The target is cytidine monophosphate kinase, an enzyme that phosphorylates CMP to CDP. The site on it combines β-strand residues with neighboring loops and part of a helix near the C-terminus. The binder is a nanobody of 123 residues, numbered sequentially rather than by an antibody scheme. All structures and outcomes described here come from prediction, not from experiment.

Target sequence: MTFAGTSGDESLLIMTVSGKPGSGTSTLVDLLSKNRGLNSVNGGDIFRQEAQRRKLSVEDFSRLCKEDLEVDRSLDDTLKQMISSTNGPSIVESRLSGWWAYLARIDCLRIWIEVSDEERALRIQSREGGNFDDVLESSQRRNSDDMERYQELYGINLEDMSPYNMIIDADNLDALEVLEIVQRELED

Starting nanobody: EVQLVESGGGLVQPGGSLRLSCAASGFDFDSLLASWVRQAPGKGLEWVATIMGNRKLIDYVDSVQGRFTISRDNAKKSLYLQMNSLRAEDTAVYYCARPVAIIKWDRSRFDKRGQGTLVTVSS

Co-folded model of the target and the binder:
């Protein structure tokens, strides 16, 4: 049985995956893609592709996005187009991908991975090193910056979970346990 | 380690009110999903309500909507269920629980649950 709704019926999107930095969304998407042979795209890929197209470093392009909201909006427009495309990916991973799929009324899973600030900082520290308190503060600042950015650009409160039909508390779950929860719902 | 202790149950007449409490210890409560579930005599577990740590998600089973209010106090690491207009059908052992996930069509998955507190609604 498919989800109700005809808007976006031509889309190939099976799911969106979102979470705060360090929530393990990329690991989950990598595992799903490998296990099920699915194509995926993340917001970082789009960011890096556009920086490369403009012949800018990631740092210089980040600065440009802060100075010019239209450049910033164009990145989200690219994701929106992919989400609705008949030739688009099966999985889109980004902070707002669930919002975009929800607002476009696409029949798919819209997953939020919830992880505490402390656990996210531990995961980031394990991967990248550094002092825990510095990693925690940096992680919290990145989240605050995202919240301010998306409120300004779109009037979206990132803490509003209404778009998501699956929210996973992954504080005490490893990547394979999260994968099991998601795959169980795909098998119906 | 997270420990969950429910309290506030008792005997009450139909139409009455009770406030249930759940004390959580040992863990950052702000990022956790928290739920009330109940088990009526001779029946399985029924999900009652869920609240997210940021309080942006609050949801109830239809049979209690408008009568029960879930809330949390993150500073005290406490979860509450205010139960008003109680009915005989609300008689159950009530547990606070930590769901593994909130899935729109399947709210039966929990990783931790307390010992429970009995609510009896009877004339």
């Amino acid at each position: 049985m498919t989800f109700a709704g005809t808007s976006g019926d031509e889309s190939l999107l099976i799911m969106t995956v979102s979470g705060k930095p360090g929530s393990g969304t990329s690991t989950l998407v990598d595992l799903l893609s490998k296990n099920r042979g699915l194509n995926s795209v993340n917001g970082g890929d789009i960011f890096r592709q556009e920086a490369q197209r403009r012949k800018l470093s990631v740092e210089d392009f980040s600065r440009l996005c802060k100075e010019d909201l239209e450049v910033d909006r164009s990145l989200d427009d690219t994701l929106k187009q992919m989400i609705s495309s008949t030739n688009g990916p099966s999985i889109v991973e980004s902070r707002l991908s669930g919002w975009w799929a929800y607002l476009a009324r696409i029949d798919c899973l819209r997953i939020w991975i919830e992880v505490s600030d402390e656990e996210r900082a531990l995961r980031i520290q394990s991967r990248e090193g550094g002092n825990f308190d510095d990693v925690l503060e940096s992680s919290q600042r990145r989240n605050s910056d995202d919240m301010e950015r998306y409120q300004e650009l779109y009037g979206i409160n990132l803490e509003d979970m209404s778009p998501y039909n699956m929210i996973i508390d992954a504080d005490n779950l490893d990547a394979l346990e999260v994968l099991e929860i998601v795959q169980r719902e795909l098998e119906d | 380690e997270v420990q969950l202790v429910e309290s506030g149950g008792g005997l009450v007449q139909p139409g009455g009110s009770l406030r249930l409490s759940c004390a959580a210890s040992g863990f950052d409560f702000d990022s956790l999903l928290a739920s009330w579930v109940r088990q009526a005599p001779g029946k399985g577990l029924e999900w009652v309500a869920t609240i997210m740590g940021n309080r942006k998600l609050i949801d109830y089973v239809d049979s209690v909507q408008g009568r029960f209010t879930i809330s949390r106090d993150n500073a005290k690491k406490s979860l509450y269920l205010q139960m008003n207009s109680l009915r005989a059908e609300d008689t159950a052992v009530y547990y606070c629980a930590r769901p593994v996930a909130i899935i729109k069509w399947d709210r039966s998955r929990f990783d931790k649950r307390g010992q429970g507190t009995l609510v009896t609604v009877s004339s």

In the starting model, nanobody CDR3 runs alongside the target segment from Asn165 to Asp169, forming backbone hydrogen bonds with it and reaching Glu185 on the target helix. CDR1 lies against target Ile167 and Asp169, and CDR2 meets target Glu114, Glu159 and Met161. Each candidate is made from, and compared with, the best design so far, called the parent.

The first candidate carries K56A in CDR2, where the lysine rests against Glu159 in a target loop. The mutation is predicted to improve binding, and the candidate becomes the parent. Ala56 makes no persistent contact, and elsewhere a close approach of like charges between binder Asp106 and target Glu185 disappears. The lysine contact seems dispensable, although the local contacts do not explain the gain.

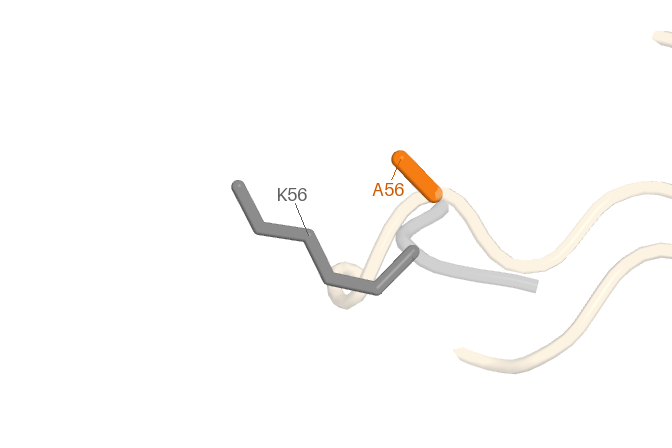
K56A is shown with the old binder laid onto the new pose, the old side chain gray and the new one orange; target residues, blue in close-ups, are too distant to be drawn here. Dashes in these pictures mark polar contacts in a single prediction; the discussion ignores those that don't recur across predictions.

I102F alters a CDR3 residue whose backbone hydrogen-bonds to that of target Ile167. It is computed to be favorable and joins K56A in the parent. Phe102 keeps the backbone bond and also lies against Ile167, so the larger ring probably covers more nonpolar surface on the strand. Binder Asp106 is again close to target Glu185.

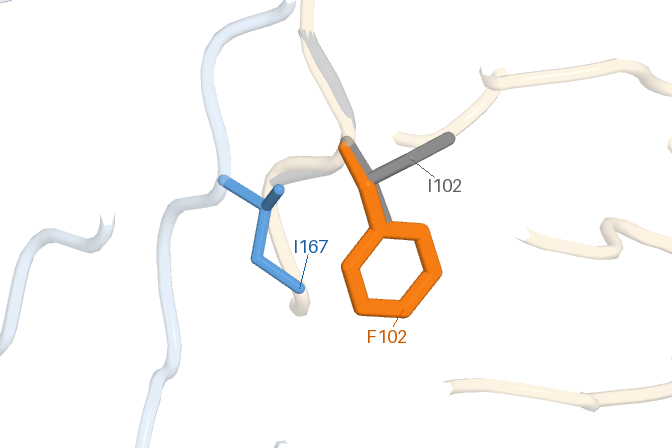
I102F is shown with target Ile167.

A56V+F102M changes both the alanine, which only grazes target Glu159 and Met161, and the phenylalanine on target Ile167. The pair is predicted to impair binding and is not kept. Val56 gains a backbone hydrogen bond to Glu159, while Met102 retains its backbone bond but loses the packing against Ile167. Loss of the ring is a plausible cause, though the two mutations are not separated.

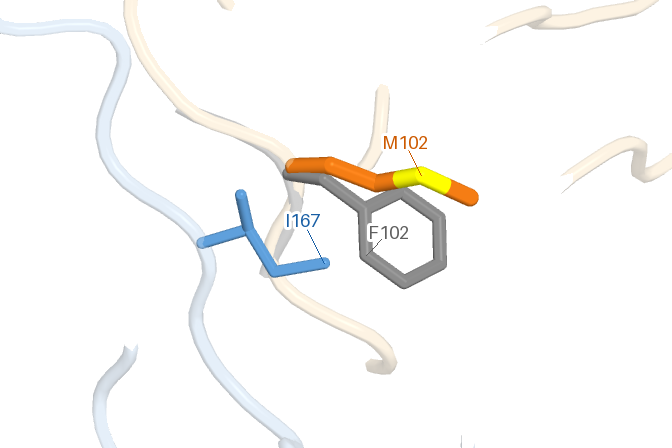
F102M is shown with target Ile167.

M52F+A101F enlarges two binder residues: Met52 in CDR2, which touches target Glu114, Met161 and Ile167, and Ala101 in CDR3, which sits against target Ile168. The combination is computed to be strongly unfavorable, and the parent stands. The nanobody can no longer be placed reliably on the target. One or both rings may be too bulky for the space available.

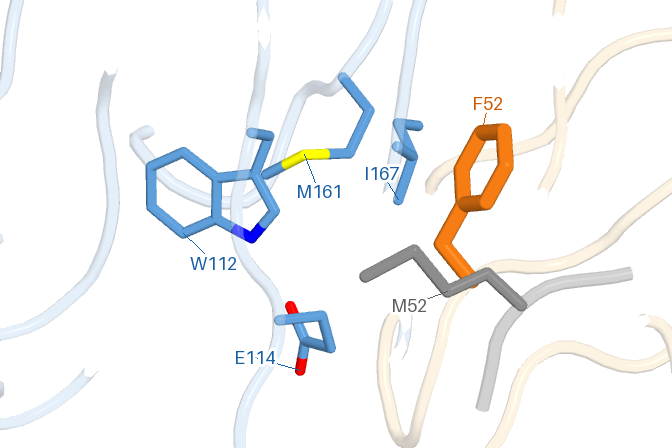
M52F is shown among target Trp112, Glu114, Met161 and Ile167.

F102V replaces the ring lying on target Ile167 with a small branched side chain. Predicted binding is impaired, so Phe102 stays. Val102 preserves only the backbone bond. Hydrogen bonds from binder Ser31 to target Asp171 and from binder Leu33 to target Asp169 are also lost, as is the contact of binder Trp105 with target Phe3. Backbone pairing alone appears to seat the loop less well than pairing backed by a ring.

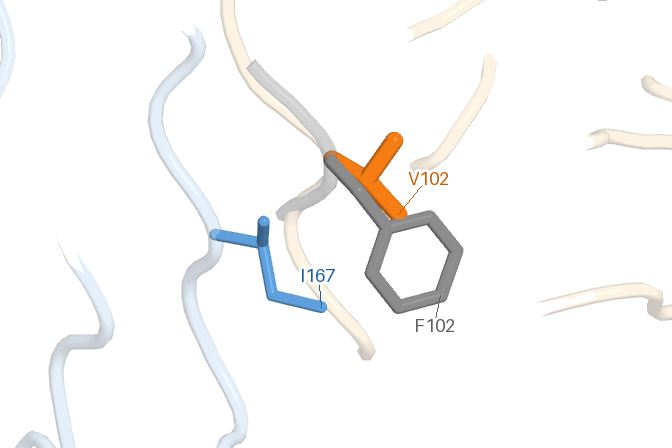
F102V is shown beside target Ile167.

L57K puts a charge in CDR2, at a leucine that contacts target Ile167. It is predicted to impair binding severely and is set aside. Lys57 makes only glancing contact with target Met161, Ser162 and Ile167. A charged side chain is probably a poor substitute for leucine on this largely nonpolar patch.

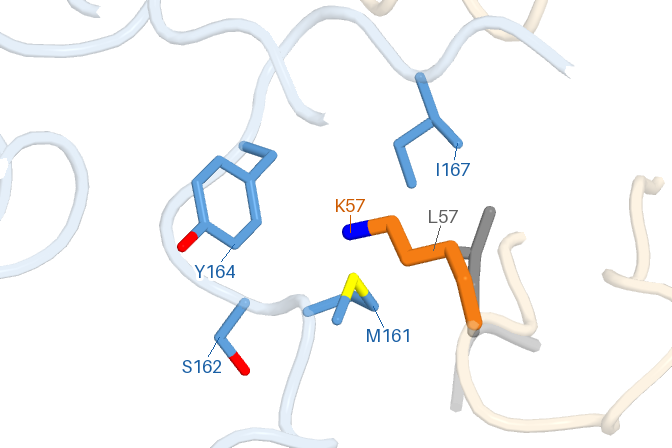
L57K is shown with target Met161, Ser162, Tyr164 and Ile167.

W105R replaces a CDR3 tryptophan that touches target Met1, Phe3, Leu109, Asn165 and Glu185 and hydrogen-bonds to the last of these. The change is computed to be unfavorable, leaving the parent as it is. Arg105 keeps only Glu185, now through a salt bridge. Elsewhere, binder Arg109 pairs with target Asp188 and binder Leu32 engages target Glu114 and Asp169, while binder Ser31 and Leu33 lose their hydrogen bonds. The new charge pairs apparently do not make up for the broad surface of the indole.

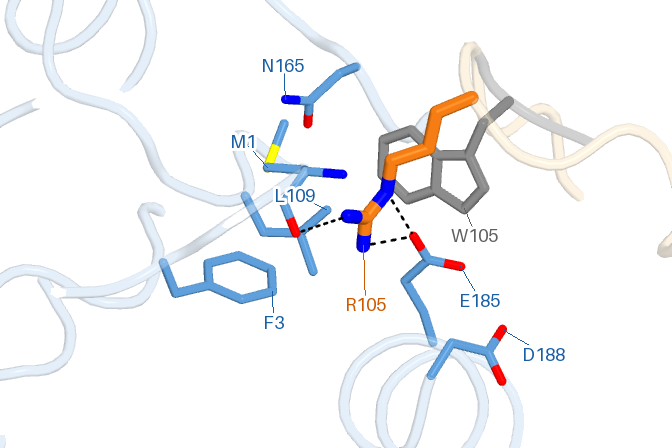
W105R is shown with target Met1, Phe3, Leu109, Asn165, Glu185 and Asp188.

In CDR1, L33Y changes a leucine that leans on target Asp169 and forms a backbone hydrogen bond with it. A large impairment of binding is predicted, and Leu33 is retained. Tyr33 still touches Asp169 but hydrogen-bonds to the backbone of target Ile167 instead. Binder Ser31 loses its bond to target Asp171, and binder Met52 its contact with target Glu114, suggesting that the longer side chain displaces its neighbors.

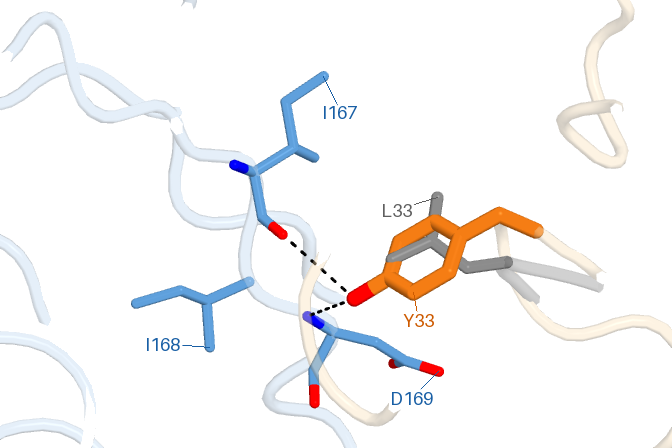
L33Y is shown with target Ile167, Ile168 and Asp169.

L57V shortens the CDR2 leucine that meets target Ile167. Predicted binding is essentially unchanged, and the parent keeps its leucine. Val57 has no lasting contact, but binder Ile58 now settles against target Met161 and Ile167. This nonpolar neighbor may compensate by covering the same patch.

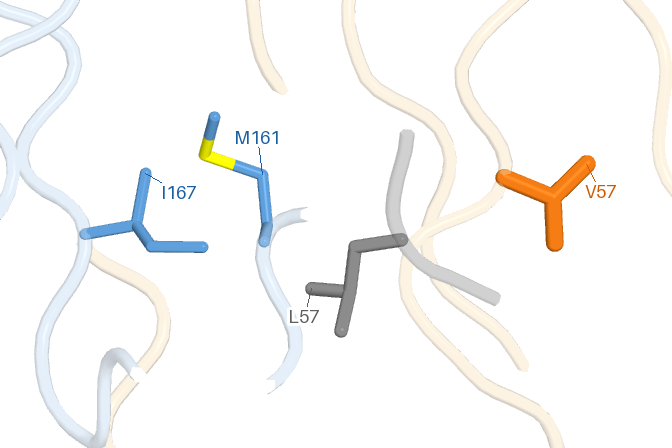
L57V is shown with target Met161 and Ile167.

R98L changes an arginine at the base of CDR3 that has no regular contact with the target. The mutation is computed to be highly unfavorable and is dropped. No dependable binding pose emerges, and direct contacts do not explain why. The arginine may help hold CDR3 in shape from within the nanobody.

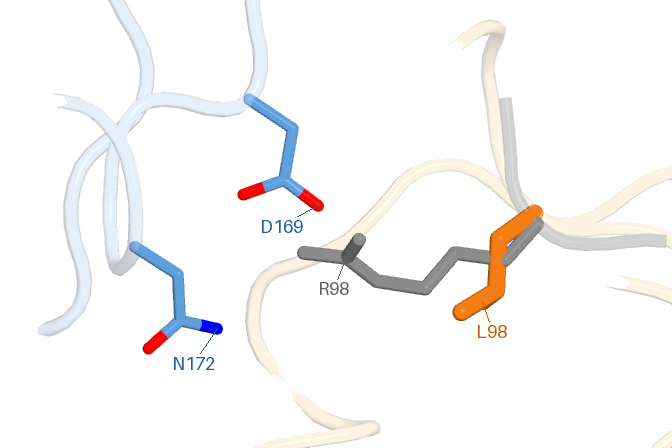
R98L is shown near target Asp169 and Asn172, with the variant laid onto the parent's pose.

S31G+L32R alters adjacent CDR1 residues. Ser31 touches target Ser116 and hydrogen-bonds to target Asp171, whereas Leu32 just brushes target Asp169. Together the mutations are predicted to improve binding, and both enter the parent. Gly31 gives up the serine's contacts, Arg32 lies against Asp169 and forms a salt bridge with it, and binder Leu57 adds a contact with target Met161. Pairing a positive charge with this acidic part of the site is the likely benefit, but neither mutation is tested alone.

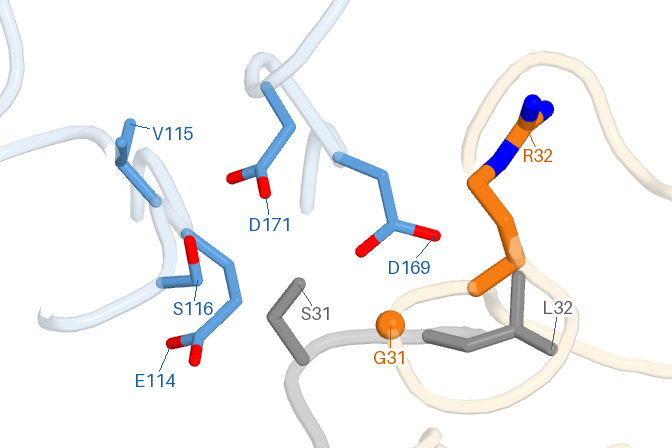
S31G+L32R is shown with target Glu114, Val115, Ser116, Asp169 and Asp171.

L57N substitutes a polar amide for the leucine that now spans target Met161 and Ile167. It is computed to be strongly unfavorable and is not carried forward. Asn57 still touches Met161 and hydrogen-bonds to the target backbone at Glu159 and Met161, but it leaves Ile167. Taken with the lysine and valine candidates, this suggests that nonpolar cover of the patch matters more than added hydrogen bonds.

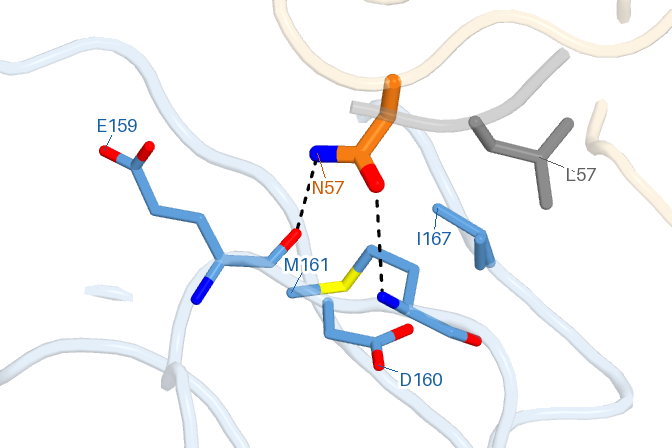
L57N is shown with target Glu159, Asp160, Met161 and Ile167.

W105Q removes the indole, which in the current parent contacts target Leu109, Asn165 and Glu185 and hydrogen-bonds to the glutamate. The mutation is predicted to impair binding greatly, so the parent is unchanged. Gln105 retains only a faint contact with Glu185. Although glutamine can donate a hydrogen bond, it probably lacks the surface needed to bridge strand and helix.

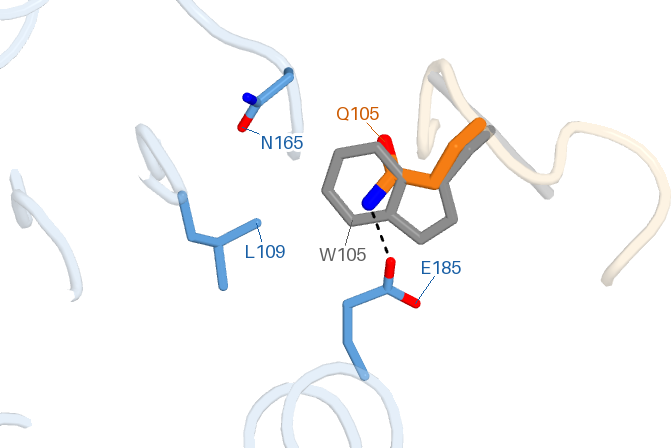
W105Q is shown with target Leu109, Asn165 and Glu185.

W105Y places a different aromatic residue where the tryptophan meets target Leu109, Asn165 and Glu185. The computed effect is very unfavorable, and Trp105 remains. The model finds no convincing placement for this candidate. Aromatic character alone seems insufficient, and the three substitutions here point to a need for the size and shape of the indole.

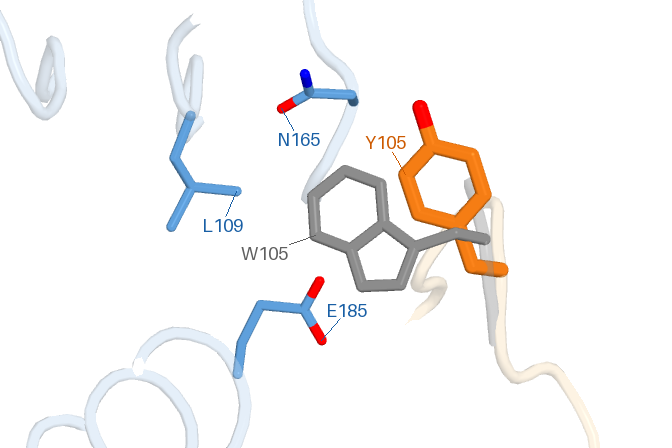
W105Y is shown with target Leu109, Asn165 and Glu185.

L33G+F102V trims the leucine on target Asp169 and the phenylalanine on target Ile167, both of which also take part in backbone hydrogen bonds. The pair is predicted to impair binding sharply and is rejected. The pose becomes too uncertain for contacts to be assigned. F102V alone costs less in an earlier parent, so the glycine may add to the damage, but the different backgrounds limit that comparison.

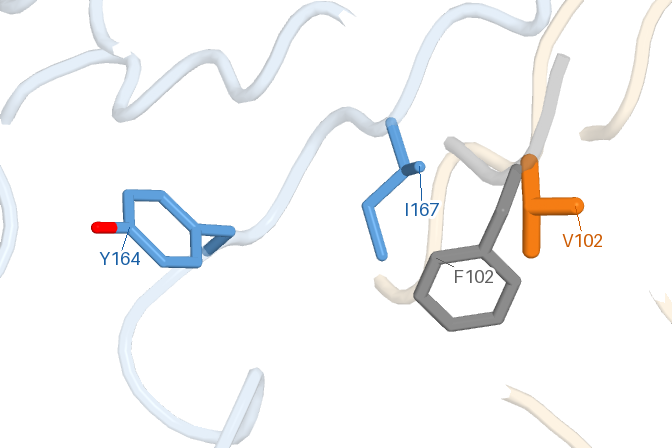
F102V is shown with target Tyr164 and Ile167.

F102I restores the starting isoleucine in place of the ring on target Ile167. This reversal is computed to be strongly unfavorable, and the parent keeps Phe102. Ile102 maintains both the backbone bond and contact with Ile167. Binder Val100 gains a backbone bond to target Asp169, and binder Asp28 comes near the like-charged target Glu118. These contacts do not readily explain so large a loss, but its direction agrees with the other comparisons at position 102.

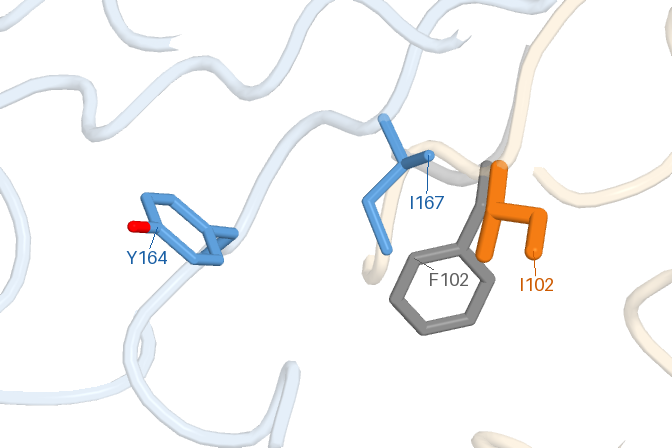
F102I is shown with target Tyr164 and Ile167.

K104N changes a CDR3 lysine that lies along target Asn165 and pairs with it backbone to backbone. Binding is predicted to be severely impaired, and the mutation is discarded. The candidate has no well-defined pose. Since asparagine could form the same backbone bond, the long lysine side chain probably contributes through packing or by favoring an extended backbone.

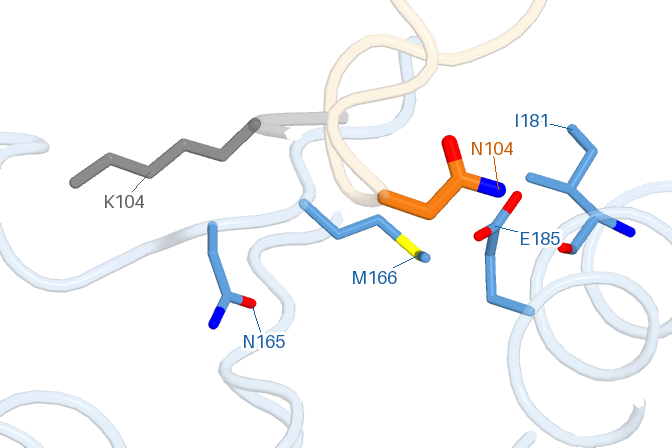
K104N is shown with target Asn165, Met166, Ile181 and Glu185, the variant laid onto the parent's pose.

M52N+I103R makes two nonpolar binder residues polar. Met52 contacts target Glu114, Met161 and Ile167, and Ile103 contacts target Met166 and Glu185. The combination is computed to be highly unfavorable and is not adopted. No trustworthy arrangement of the complex is obtained, even though arginine might in principle pair with Glu185. Lost hydrophobic packing is a reasonable explanation, but it cannot be assigned to either mutation.

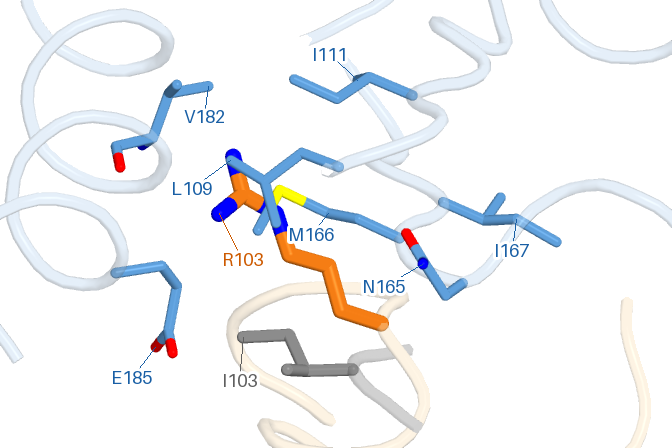
I103R is shown with target residues including Leu109, Met166, Val182 and Glu185, the variant laid onto the parent's pose.

The best design of the series carries S31G+L32R+K56A+I102F. It is predicted to bind far better than the starting nanobody, and its interface is modelled with confidence.

Final nanobody: EVQLVESGGGLVQPGGSLRLSCAASGFDFDGRLASWVRQAPGKGLEWVATIMGNRALIDYVDSVQGRFTISRDNAKKSLYLQMNSLRAEDTAVYYCARPVAFIKWDRSRFDKRGQGTLVTVSS

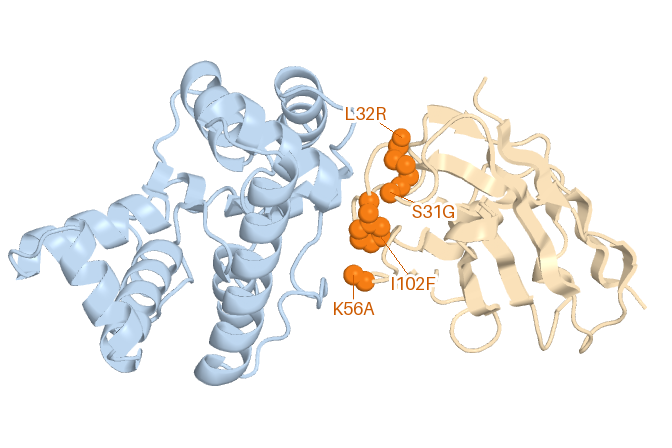
The whole final complex is shown with the target pale blue, the binder pale orange and the side chains that differ from the start as orange spheres.

For this target, the predictions favor a CDR3 that pairs with the target backbone, through binder positions 102 and 104 opposite target Ile167 and Asn165, and supports that pairing with side-chain packing. Phenylalanine is preferred at 102 over isoleucine or valine, lysine at 104 over asparagine, and tryptophan at 105 over arginine, glutamine or tyrosine. Binder Val100, Ala101 and Ile103 add nonpolar contacts with target Ile181, Ile168 and Met166, respectively, although their individual roles are untested.

Around this core, the favored CDR2 covers target Met161 and Ile167 with Met52 and an aliphatic residue at 57, where valine does about as well as leucine, and it has alanine rather than lysine at 56. The favored CDR1 meets target Asp169 with Leu33 and a positively charged Arg32, the latter supported only in combination with Gly31. The predictions argue against polar or charged residues at binder position 57, tyrosine at 33, and the paired bulky or polar replacements at 52 and 101 or 52 and 103. They also favor keeping binder Arg98 despite its lack of direct contact. A new hydrogen bond or salt bridge is generally not predicted to pay off here when it costs nonpolar packing.